Scientist: The target is the CRISPR-associated protein Csy4 from Chromatiaceae, or possibly one domain of it: MRPKAFFDVAPEERREKLMRVASRALREMHGIFRETPGQYALALPDHPRVGRGRLRIFAEKSGDLERLAYRLRELPVRFSDIANVPQDYSGPYRRYSRYRIQSRKQERDYKGTLRLRRMREAEAEQMPWFNMRSGSTGQEFRLYVSVADDAEGSLADSCEPDSYGLSVATRPFALPLLD

The starting design is a 65-residue minibinder: MDEFTAIRLALFFARVRYILEEDPGNPEGYDKVYDYFERLFDINGYDQDDYLYGADIEELEARLR

Predicted structure:
Amino acid sequence: MRPKAFFDVAPEERREKLMRVASRALREMHGIFRETPGQYALALPDHPRVGRGRLRIFAEKSGDLERLAYRLRELPVRFSDIANVPQDYSGPYRRYSRYRIQSRKQERDYKGTLRLRRMREAEAEQMPWFNMRSGSTGQEFRLYVSVADDAEGSLADSCEPDSYGLSVATRPFALPLLD
Amino acid sequence: MDEFTAIRLALFFARVRYILEEDPGNPEGYDKVYDYFERLFDINGYDQDDYLYGADIEELEARLR
């Protein structure tokens, strides 16, 4: 997918619930993104500001964003107008990568030192995170996102997002920051 | 790939992940191995978060028998 179009998905104005709503929206998007591999990429345009919950979604075609908005229409979120990425965009790029912290349940056969180390690193860097829930088990977990500013990127590159719309180590990509 | 094979691979990944996470000279290896397993599960129609990240090892073992 080339990031040609985007819109923003934002929680409605109840501050105490903003990140809960953003997390629920991303959980629904995960299910949709699994059905349509590589079609959607996620950015966090408000980072490093906290408490906004705004999700920016890139796609190659505006029709893909229209279908996504329709699927999410029952959520307490607002959708911005669909905008085009300028063809001559020359501004900065950001990489949004999944930062993996081992779940507490997976520590049973391990001393837990890696989980604690990665939690400390995520806290020290103030990494954004979302509450997720497994669809089959109901287990809650945190999805941490590592944000790399001034990443190398180009609109000519094809992005291969994961099922959260995130960059992965074997197929890294960066998105235009825009603002 | 059937579900029994997926569960066995998830348990195998848990052990490989442990080895890679203890190697301070290879900080990228964990993320790359994770990416390969996630892609394998996604291609076969299994949600990575049900098996690789959010799953309870005891629960996975119980599902084998």
């Amino acid at each position: 997918m080339r990031p040609k179009a985007f819109f923003d998905v934002a929680p409605e104005e109840r501050r105490e619930k903003l990140m809960r709503v953003a997390s629920r929206a991303l959980r629904e998007m995960h299910g949709i993104f699994r059905e349509t591999p590589g079609q959607y990429a996620l950015a966090l345009p408000d980072h490093p500001r906290v408490g906004r919950g705004r999700l920016r979604i890139f796609a190659e075609k505006s029709g893909d964003l229209e279908r996504l908005a329709y699927r999410l229409r029952e959520l307490p979120v607002r959708f911005s107008d669909i905008a085009n990425v300028p063809q001559d965009y020359s501004g900065p790029y950001r990489r949004y990568s999944r930062y993996r912290i081992q779940s507490r349940k997976q520590e049973r056969d391990y001393k837990g030192t890696l989980r604690l180390r990665r939690m400390r690193e995520a806290e020290a860097e103030q990494m954004p995170w979302f509450n997720m829930r497994s669809g089959s088990t109901g287990q809650e977990f945190r999805l941490y996102v590592s944000v790399a500013d001034d990443a190398e990127g180009s609109l000519a590159d094809s992005c291969e997002p994961d099922s959260y719309g995130l960059s992965v180590a074997t197929r890294p990509f960066a998105l235009p920051l825009l603002d | 790939m059937d579900e029994f094979t997926a569960i066995r691979l998830a348990l195998f990944f848990a052990r490989v992940r442990y080895i890679l996470e203890e190697d301070p000279g290879n900080p990228e290896g964990y993320d790359k191995v994770y990416d390969y397993f996630e892609r394998l599960f996604d291609i076969n129609g299994y949600d990575q978060d049900d098996y690789l990240y959010g799953a309870d090892i005891e629960e996975l073992e119980a599902r084998l028998r």

How does it sit on the target?

Colleague: Every structure and every effect on binding here comes from a computational prediction, not a measurement. The binder's second helix presents Asp31, Asp35 and Glu38 to a basic patch formed by target Arg98, Arg100 and Arg118. Binder Asp47, in the following loop, meets target His30 and Arg34. The third helix lies against target Phe141 and Tyr164, and the first reaches target Tyr110 and Leu114.

Scientist: What happens with Arg39Gln + Asp47Glu, in the second helix and the loop after it?

Colleague: The candidate ranks lower, so the starting design remains the incumbent. Binder Arg39 had a salt bridge to target Glu160, though it also sat near the like-charged Arg171, and binder Asp47 hydrogen-bonded to target His30. The candidate cannot be placed reliably, so its contacts cannot tell us which mutation is responsible.

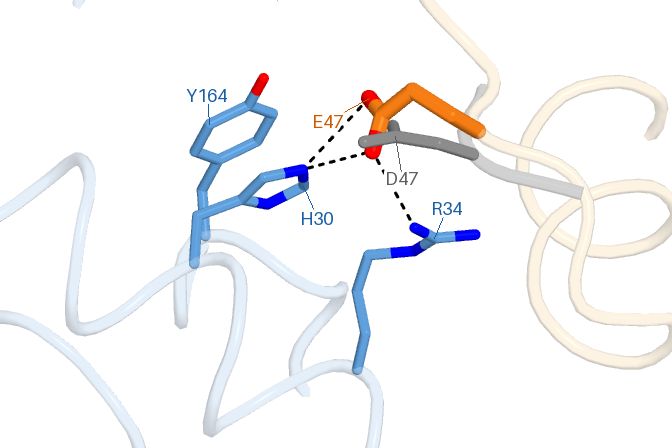
Asp47Glu beside target His30, Arg34 and Tyr164, with the old side chain gray, the new one orange and target residues blue. In every panel, a dashed line is a polar contact in that particular model; the description keeps to bonds found in a majority of the models.

Scientist: And Tyr34Leu + Asp47Gln, in the same helix and loop?

Colleague: Predicted binding is far weaker. The pair removes an aromatic ring that rested on target Arg100 and a negative charge beside target His30 and Arg34. Either loss could matter, but again there is no trustworthy pose to inspect.

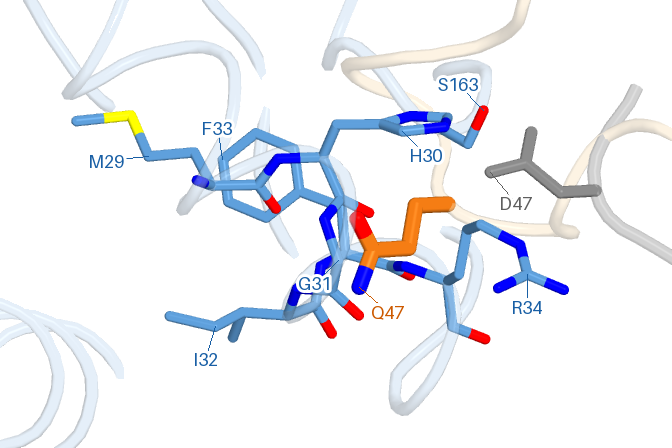
Asp47Gln laid onto the earlier design's pose, near target His30, Arg34 and Ser163.

Scientist: What about Pro27Glu, early in the second helix?

Colleague: It comes out ahead in the prediction and becomes the incumbent. Proline only grazed target Arg118, whereas glutamate forms salt bridges with target Arg117 and Arg118 and leans on Leu114. An acid that reaches these arginines probably explains the gain, although some contacts shift elsewhere too.

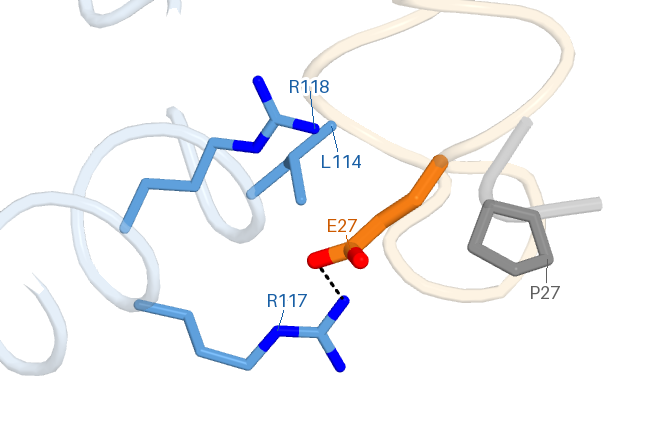
Pro27Glu with target Leu114, Arg117 and Arg118.

Scientist: How does Val16Met, in the first helix, fare?

Colleague: This candidate is expected to be a stronger binder, and the mutation is kept. Neither side chain touches the target consistently. Elsewhere, hydrogen bonds appear from binder Glu22 to target Thr113 and from binder Asp42 to target Ser163, so methionine may act indirectly, by adjusting how the helices settle.

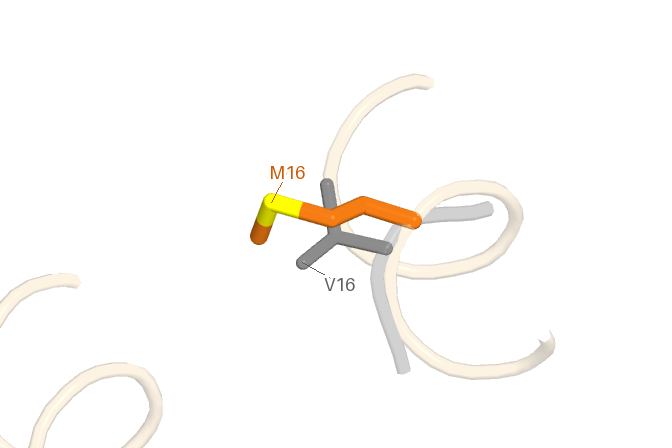
Val16Met, with no target residue close enough to draw.

Scientist: What does Gln48Phe + Ile57Tyr do, in the third and fourth helices?

Colleague: It ranks far lower than the incumbent. Binder Gln48 hydrogen-bonded to target Arg98 and Ser163, which a phenylalanine side chain cannot do, and the ring finds no lasting partner. Binder Tyr57 touches target Gln106, where isoleucine had no regular contact. The lost hydrogen bonds are a plausible cause, but the two mutations are not separated here.

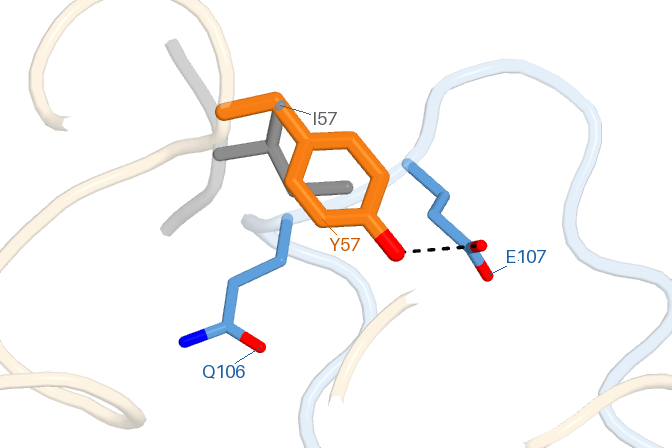
Ile57Tyr with target Gln106 and Glu107.

Scientist: And Tyr30Met, in the second helix?

Colleague: That falls far behind in the prediction. The tyrosine lay against target Leu114 and Arg118, and methionine holds on to neither. A broad, rigid ring seems to cover that leucine and arginine surface better than a flexible chain.

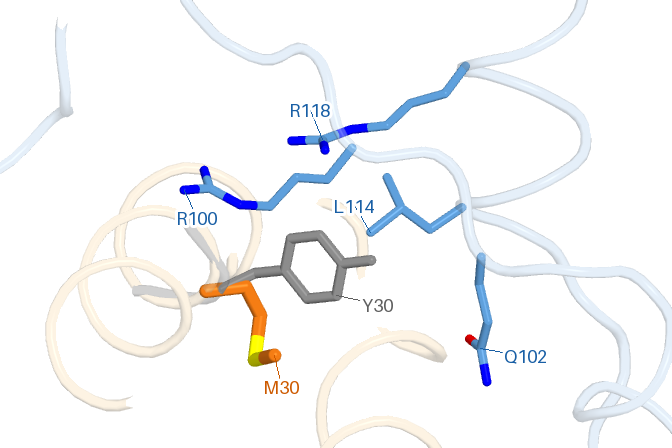
Tyr30Met with target Arg100, Gln102, Leu114 and Arg118.

Scientist: What comes of Asp42Glu, farther along that helix?

Colleague: A much weaker binder is expected. Both acids hydrogen-bond to target Ser163, so the local contact doesn't explain it. However, binder Asp31 loses its salt bridge to target Arg100, and binder Tyr34 its hydrogen bond to target Gln102. Accommodating the extra methylene may displace the helix.

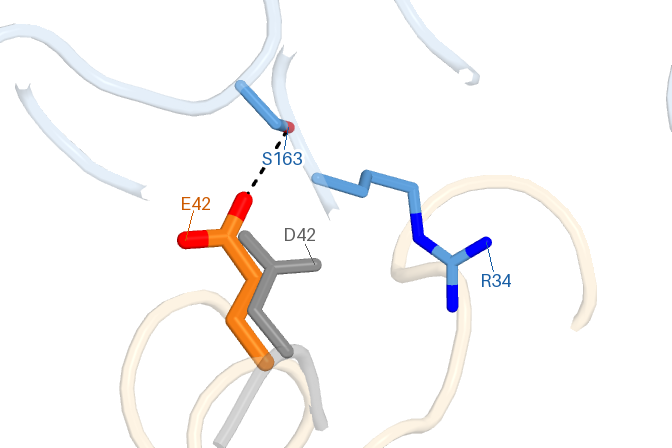
Asp42Glu with target Arg34 and Ser163.

Scientist: How about Glu27Pro + Tyr53Phe, in the second and third helices?

Colleague: The pair ranks much lower. Restoring proline gives up the salt bridges to target Arg117 and Arg118. Binder Phe53 still meets target Phe141 and adds Ile101, but lacks tyrosine's contact with target Arg98 and hydrogen bond to Arg100. The earlier gain from Glu27 suggests that reversing it accounts for some of the drop.

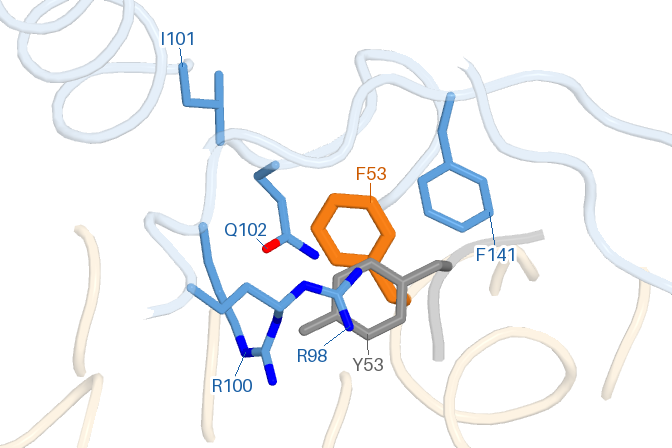
Tyr53Phe with target Arg98, Arg100, Ile101 and Phe141.

Scientist: What about Glu22Ser, at the end of the first helix?

Colleague: Predicted binding is weaker. Glutamate hydrogen-bonded to target Thr113 and to the backbone of Lys111 and Gly112. Serine merely rests against target Tyr110, which binder Glu21 no longer contacts. It is probably too short to reach the same partners.

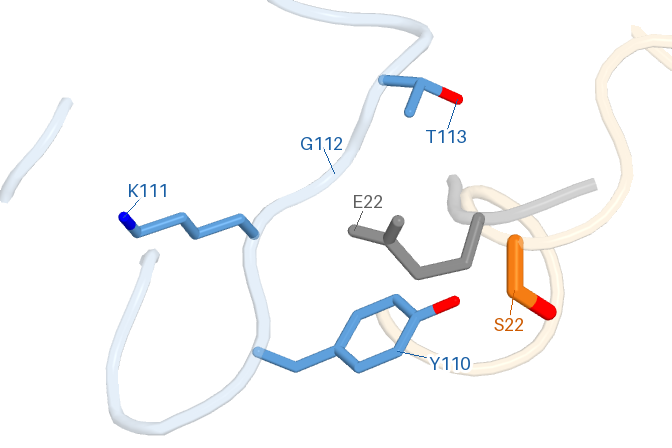
Glu22Ser with target Tyr110, Lys111, Gly112 and Thr113.

Scientist: And Asp31Glu + Asp35Asn, both in the second helix?

Colleague: This candidate comes out far behind in the prediction. Binder Glu31 keeps the salt bridges to target Arg100 and Arg118. Binder Asn35, though, has only a hydrogen bond to target Arg100 where aspartate had a salt bridge, and it loses the hydrogen bonds to target Ala169 and Thr170. That casts suspicion on the lost charge, without clearing the longer acid at 31.

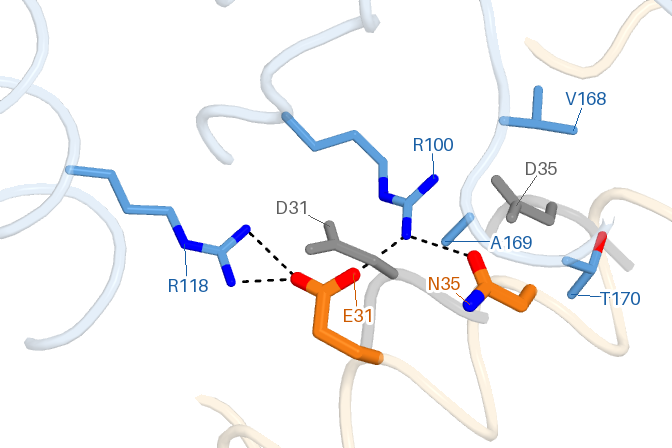
Asp31Glu + Asp35Asn with target Arg100, Arg118, Val168, Ala169 and Thr170.

Scientist: What happens with Gly25Asp + Ile57Tyr, in the first loop and fourth helix?

Colleague: It ranks higher, and both mutations join the incumbent. Neither position has a persistent target contact before or after. Nearby, binder Pro24 now nestles against target Thr113 and Leu114, its backbone hydrogen-bonding to Arg117, while binder Glu22 loses hydrogen bonds. Replacing a flexible glycine may reshape the loop, but neither mutation can be credited alone.

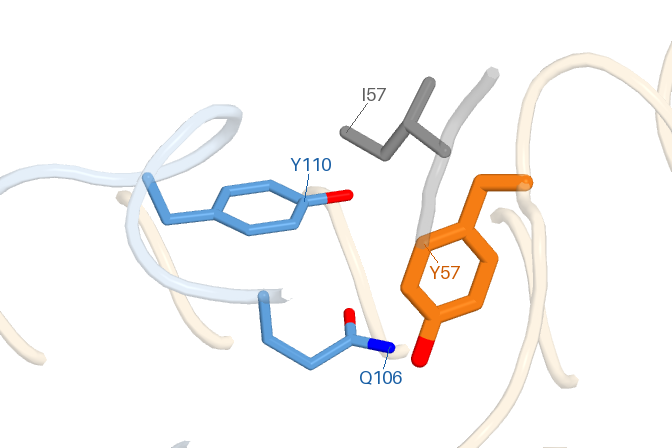
Ile57Tyr with target Gln106 and Tyr110.

Scientist: How does Gln48Phe + Tyr57Glu compare?

Colleague: It is expected to bind far more weakly. Binder Phe48 again forfeits glutamine's hydrogen bonds to target Arg98 and Ser163, while binder Glu57 picks up a contact with target Gln106. Both candidates carrying Phe48 drop sharply, with different residues at 57, which implicates it without isolating it.

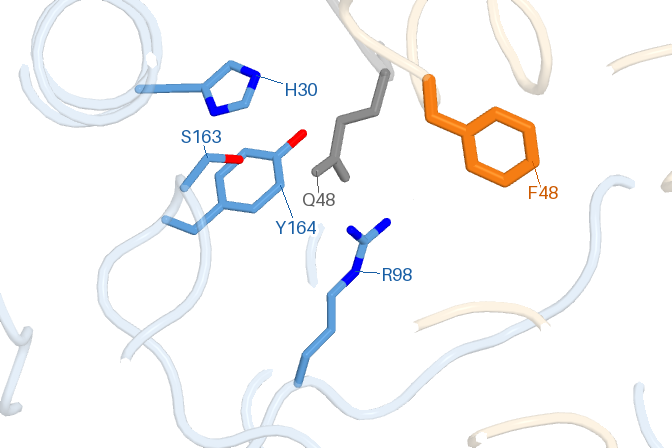
Gln48Phe with target His30, Arg98, Ser163 and Tyr164.

Scientist: And Pro24Asp, in the first loop?

Colleague: That ranks far lower. Aspartate hydrogen-bonds to target Thr113, but proline's snug fit against Thr113 and Leu114 goes, as does the backbone bond to target Arg117. The ring probably supplies both a nonpolar surface and a restrained loop shape.

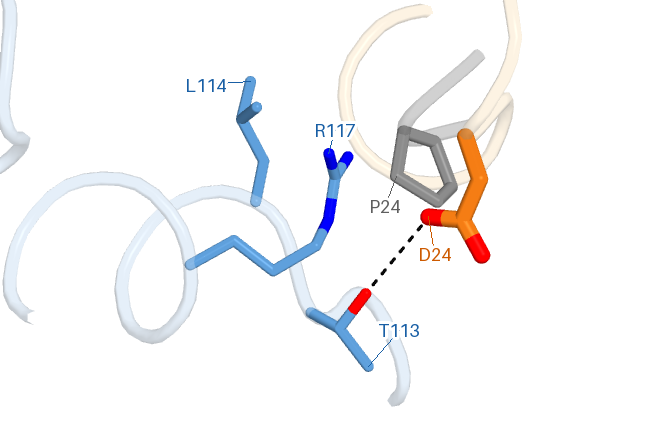
Pro24Asp with target Thr113, Leu114 and Arg117.

Scientist: What does Tyr53Phe do by itself?

Colleague: Predicted binding is much weaker. In this incumbent, tyrosine lies against target Arg98 and Phe141. Phenylalanine keeps those and adds target Arg100, Ile101 and Gln102, yet hydrogen bonds vanish between binder Gln48 and target Arg98, and between the binder's Gly54 backbone and target Thr137. The hydroxyl has no steady bond to the target here, so it may instead keep the ring in a position that suits its neighbours.

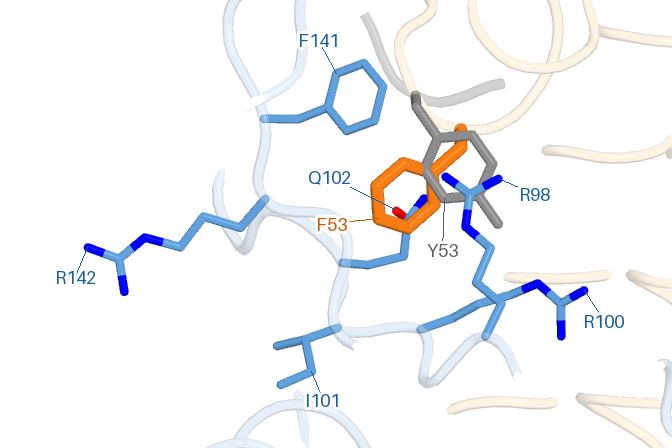
Tyr53Phe with target Arg98, Arg100, Ile101, Gln102 and Phe141.

Scientist: What about Glu27Gln + Asp47Thr?

Colleague: The prediction puts it far behind, with no dependable pose. Binder Glu27 was paired with target Arg117 and Arg118, and binder Asp47 sat at target His30 and Arg34. Removing the charge at both sites plausibly costs electrostatic attraction, though each one's share is unknown.

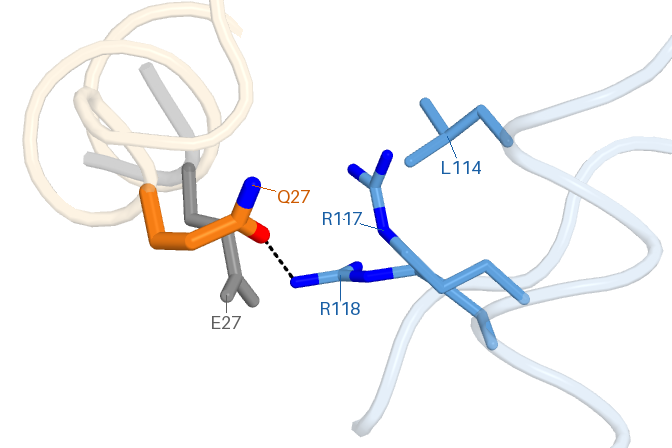
Glu27Gln with target Leu114, Arg117 and Arg118.

Scientist: How does Glu22Pro fare?

Colleague: It ranks much lower, and its placement is uncertain. Binder Glu22 has no stable target contact in this incumbent, so losing its contacts is no explanation. Proline lacks a backbone amide hydrogen and may distort the end of the first helix, next to the loop that meets the target.

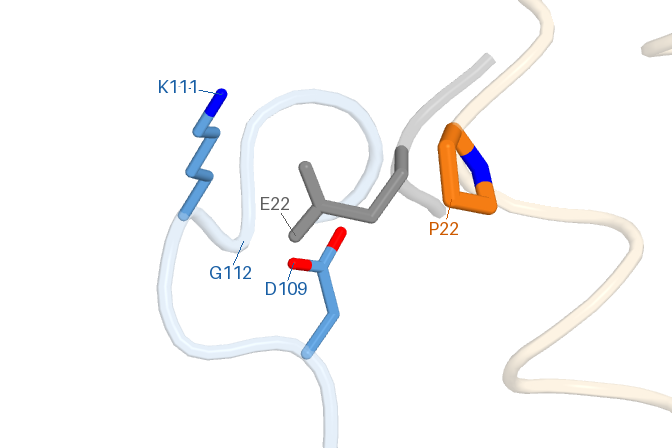
Glu22Pro with target Asp109, Lys111 and Gly112.

Scientist: And Asp47Glu by itself?

Colleague: This is expected to be a far weaker binder. Glutamate keeps the hydrogen bond to target His30 and the contact with Arg34, even adding a salt bridge to that arginine, so the contacts don't explain the result. Every candidate replacing Asp47 has fallen behind, suggesting that the loop needs aspartate's particular geometry.

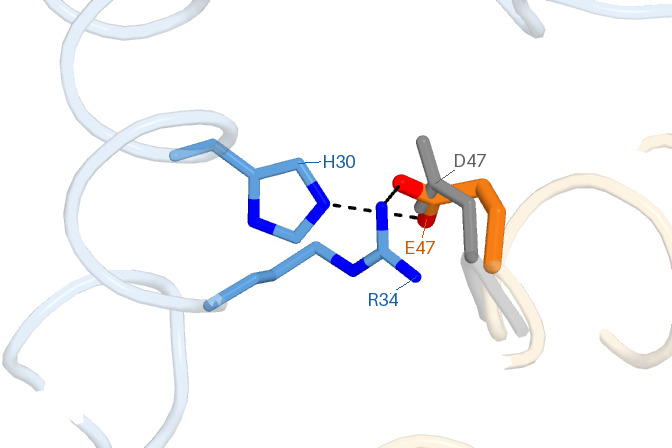
Asp47Glu with target His30 and Arg34.

Scientist: What happens with Glu21Gln, in the first helix?

Colleague: Predicted binding is about the same, so the incumbent stays. Binder Glu21 made backbone-to-backbone hydrogen bonds with target Thr113 and Leu114. Glutamine's backbone still bonds to both residues, and its side chain bonds to the backbone of target Arg115. A contact made mostly through the main chain probably has little need of the charge.

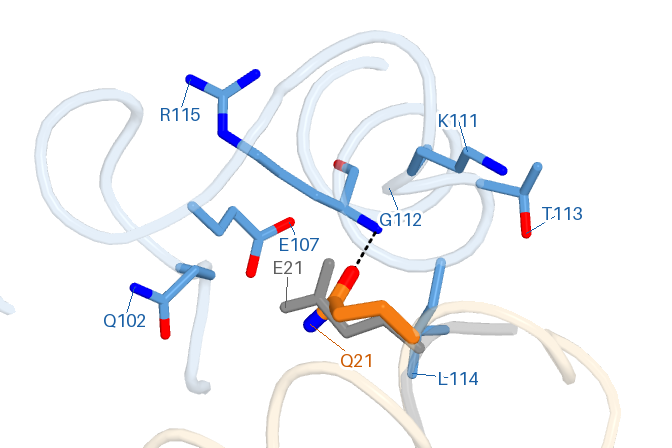
Glu21Gln with target Gly112, Thr113, Leu114 and Arg115.

Scientist: Which design is best overall?

Colleague: The one carrying Val16Met + Gly25Asp + Pro27Glu + Ile57Tyr, which ranks far higher than the start and has a confidently predicted interface: MDEFTAIRLALFFARMRYILEEDPDNEEGYDKVYDYFERLFDINGYDQDDYLYGADYEELEARLR

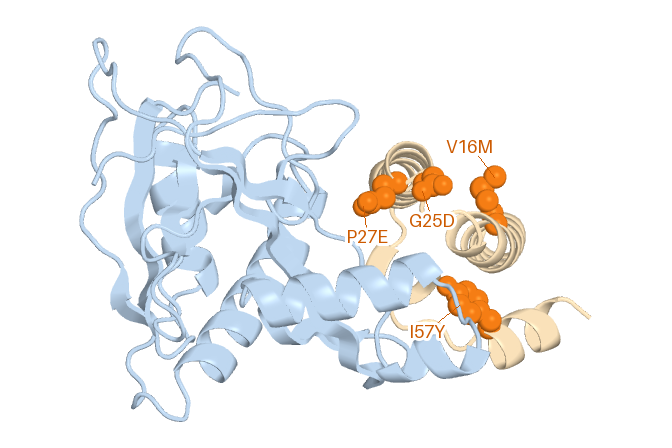
The whole final complex, with the target pale blue, the binder pale orange and side chains that differ from the start as orange spheres.

Scientist: So what does this target want from a binder?

Colleague: The predictions favor an acidic second helix facing the target's arginines: binder Glu27 at target Arg117 and Arg118, binder Asp31 at target Arg100 and Arg118, and binder Glu38, never varied, at target Arg98 and Arg100. They prefer short aspartates at binder positions 42 and 47, and probably 35. They also favor tyrosine at 30 against target Leu114 and Arg118, tyrosine at 53 against target Arg98 and Phe141, proline at 24, and probably a hydrogen-bonding glutamine at 48. Binder Met16 and the Asp25 and Tyr57 pair seem to help indirectly, while position 21 accepts glutamate or glutamine.

The predictions disfavor lengthening the binder's acids at 42 or 47, losing the ring at 30 or the hydroxyl at 53, and putting aspartate at 24 or serine or proline at 22. Neutralizing the acids at 27, 35 or 47 also looks costly, though that evidence comes from paired mutations. On this surface they reward the right length and shape as well as charge, and extra contacts alone do not ensure a higher rank.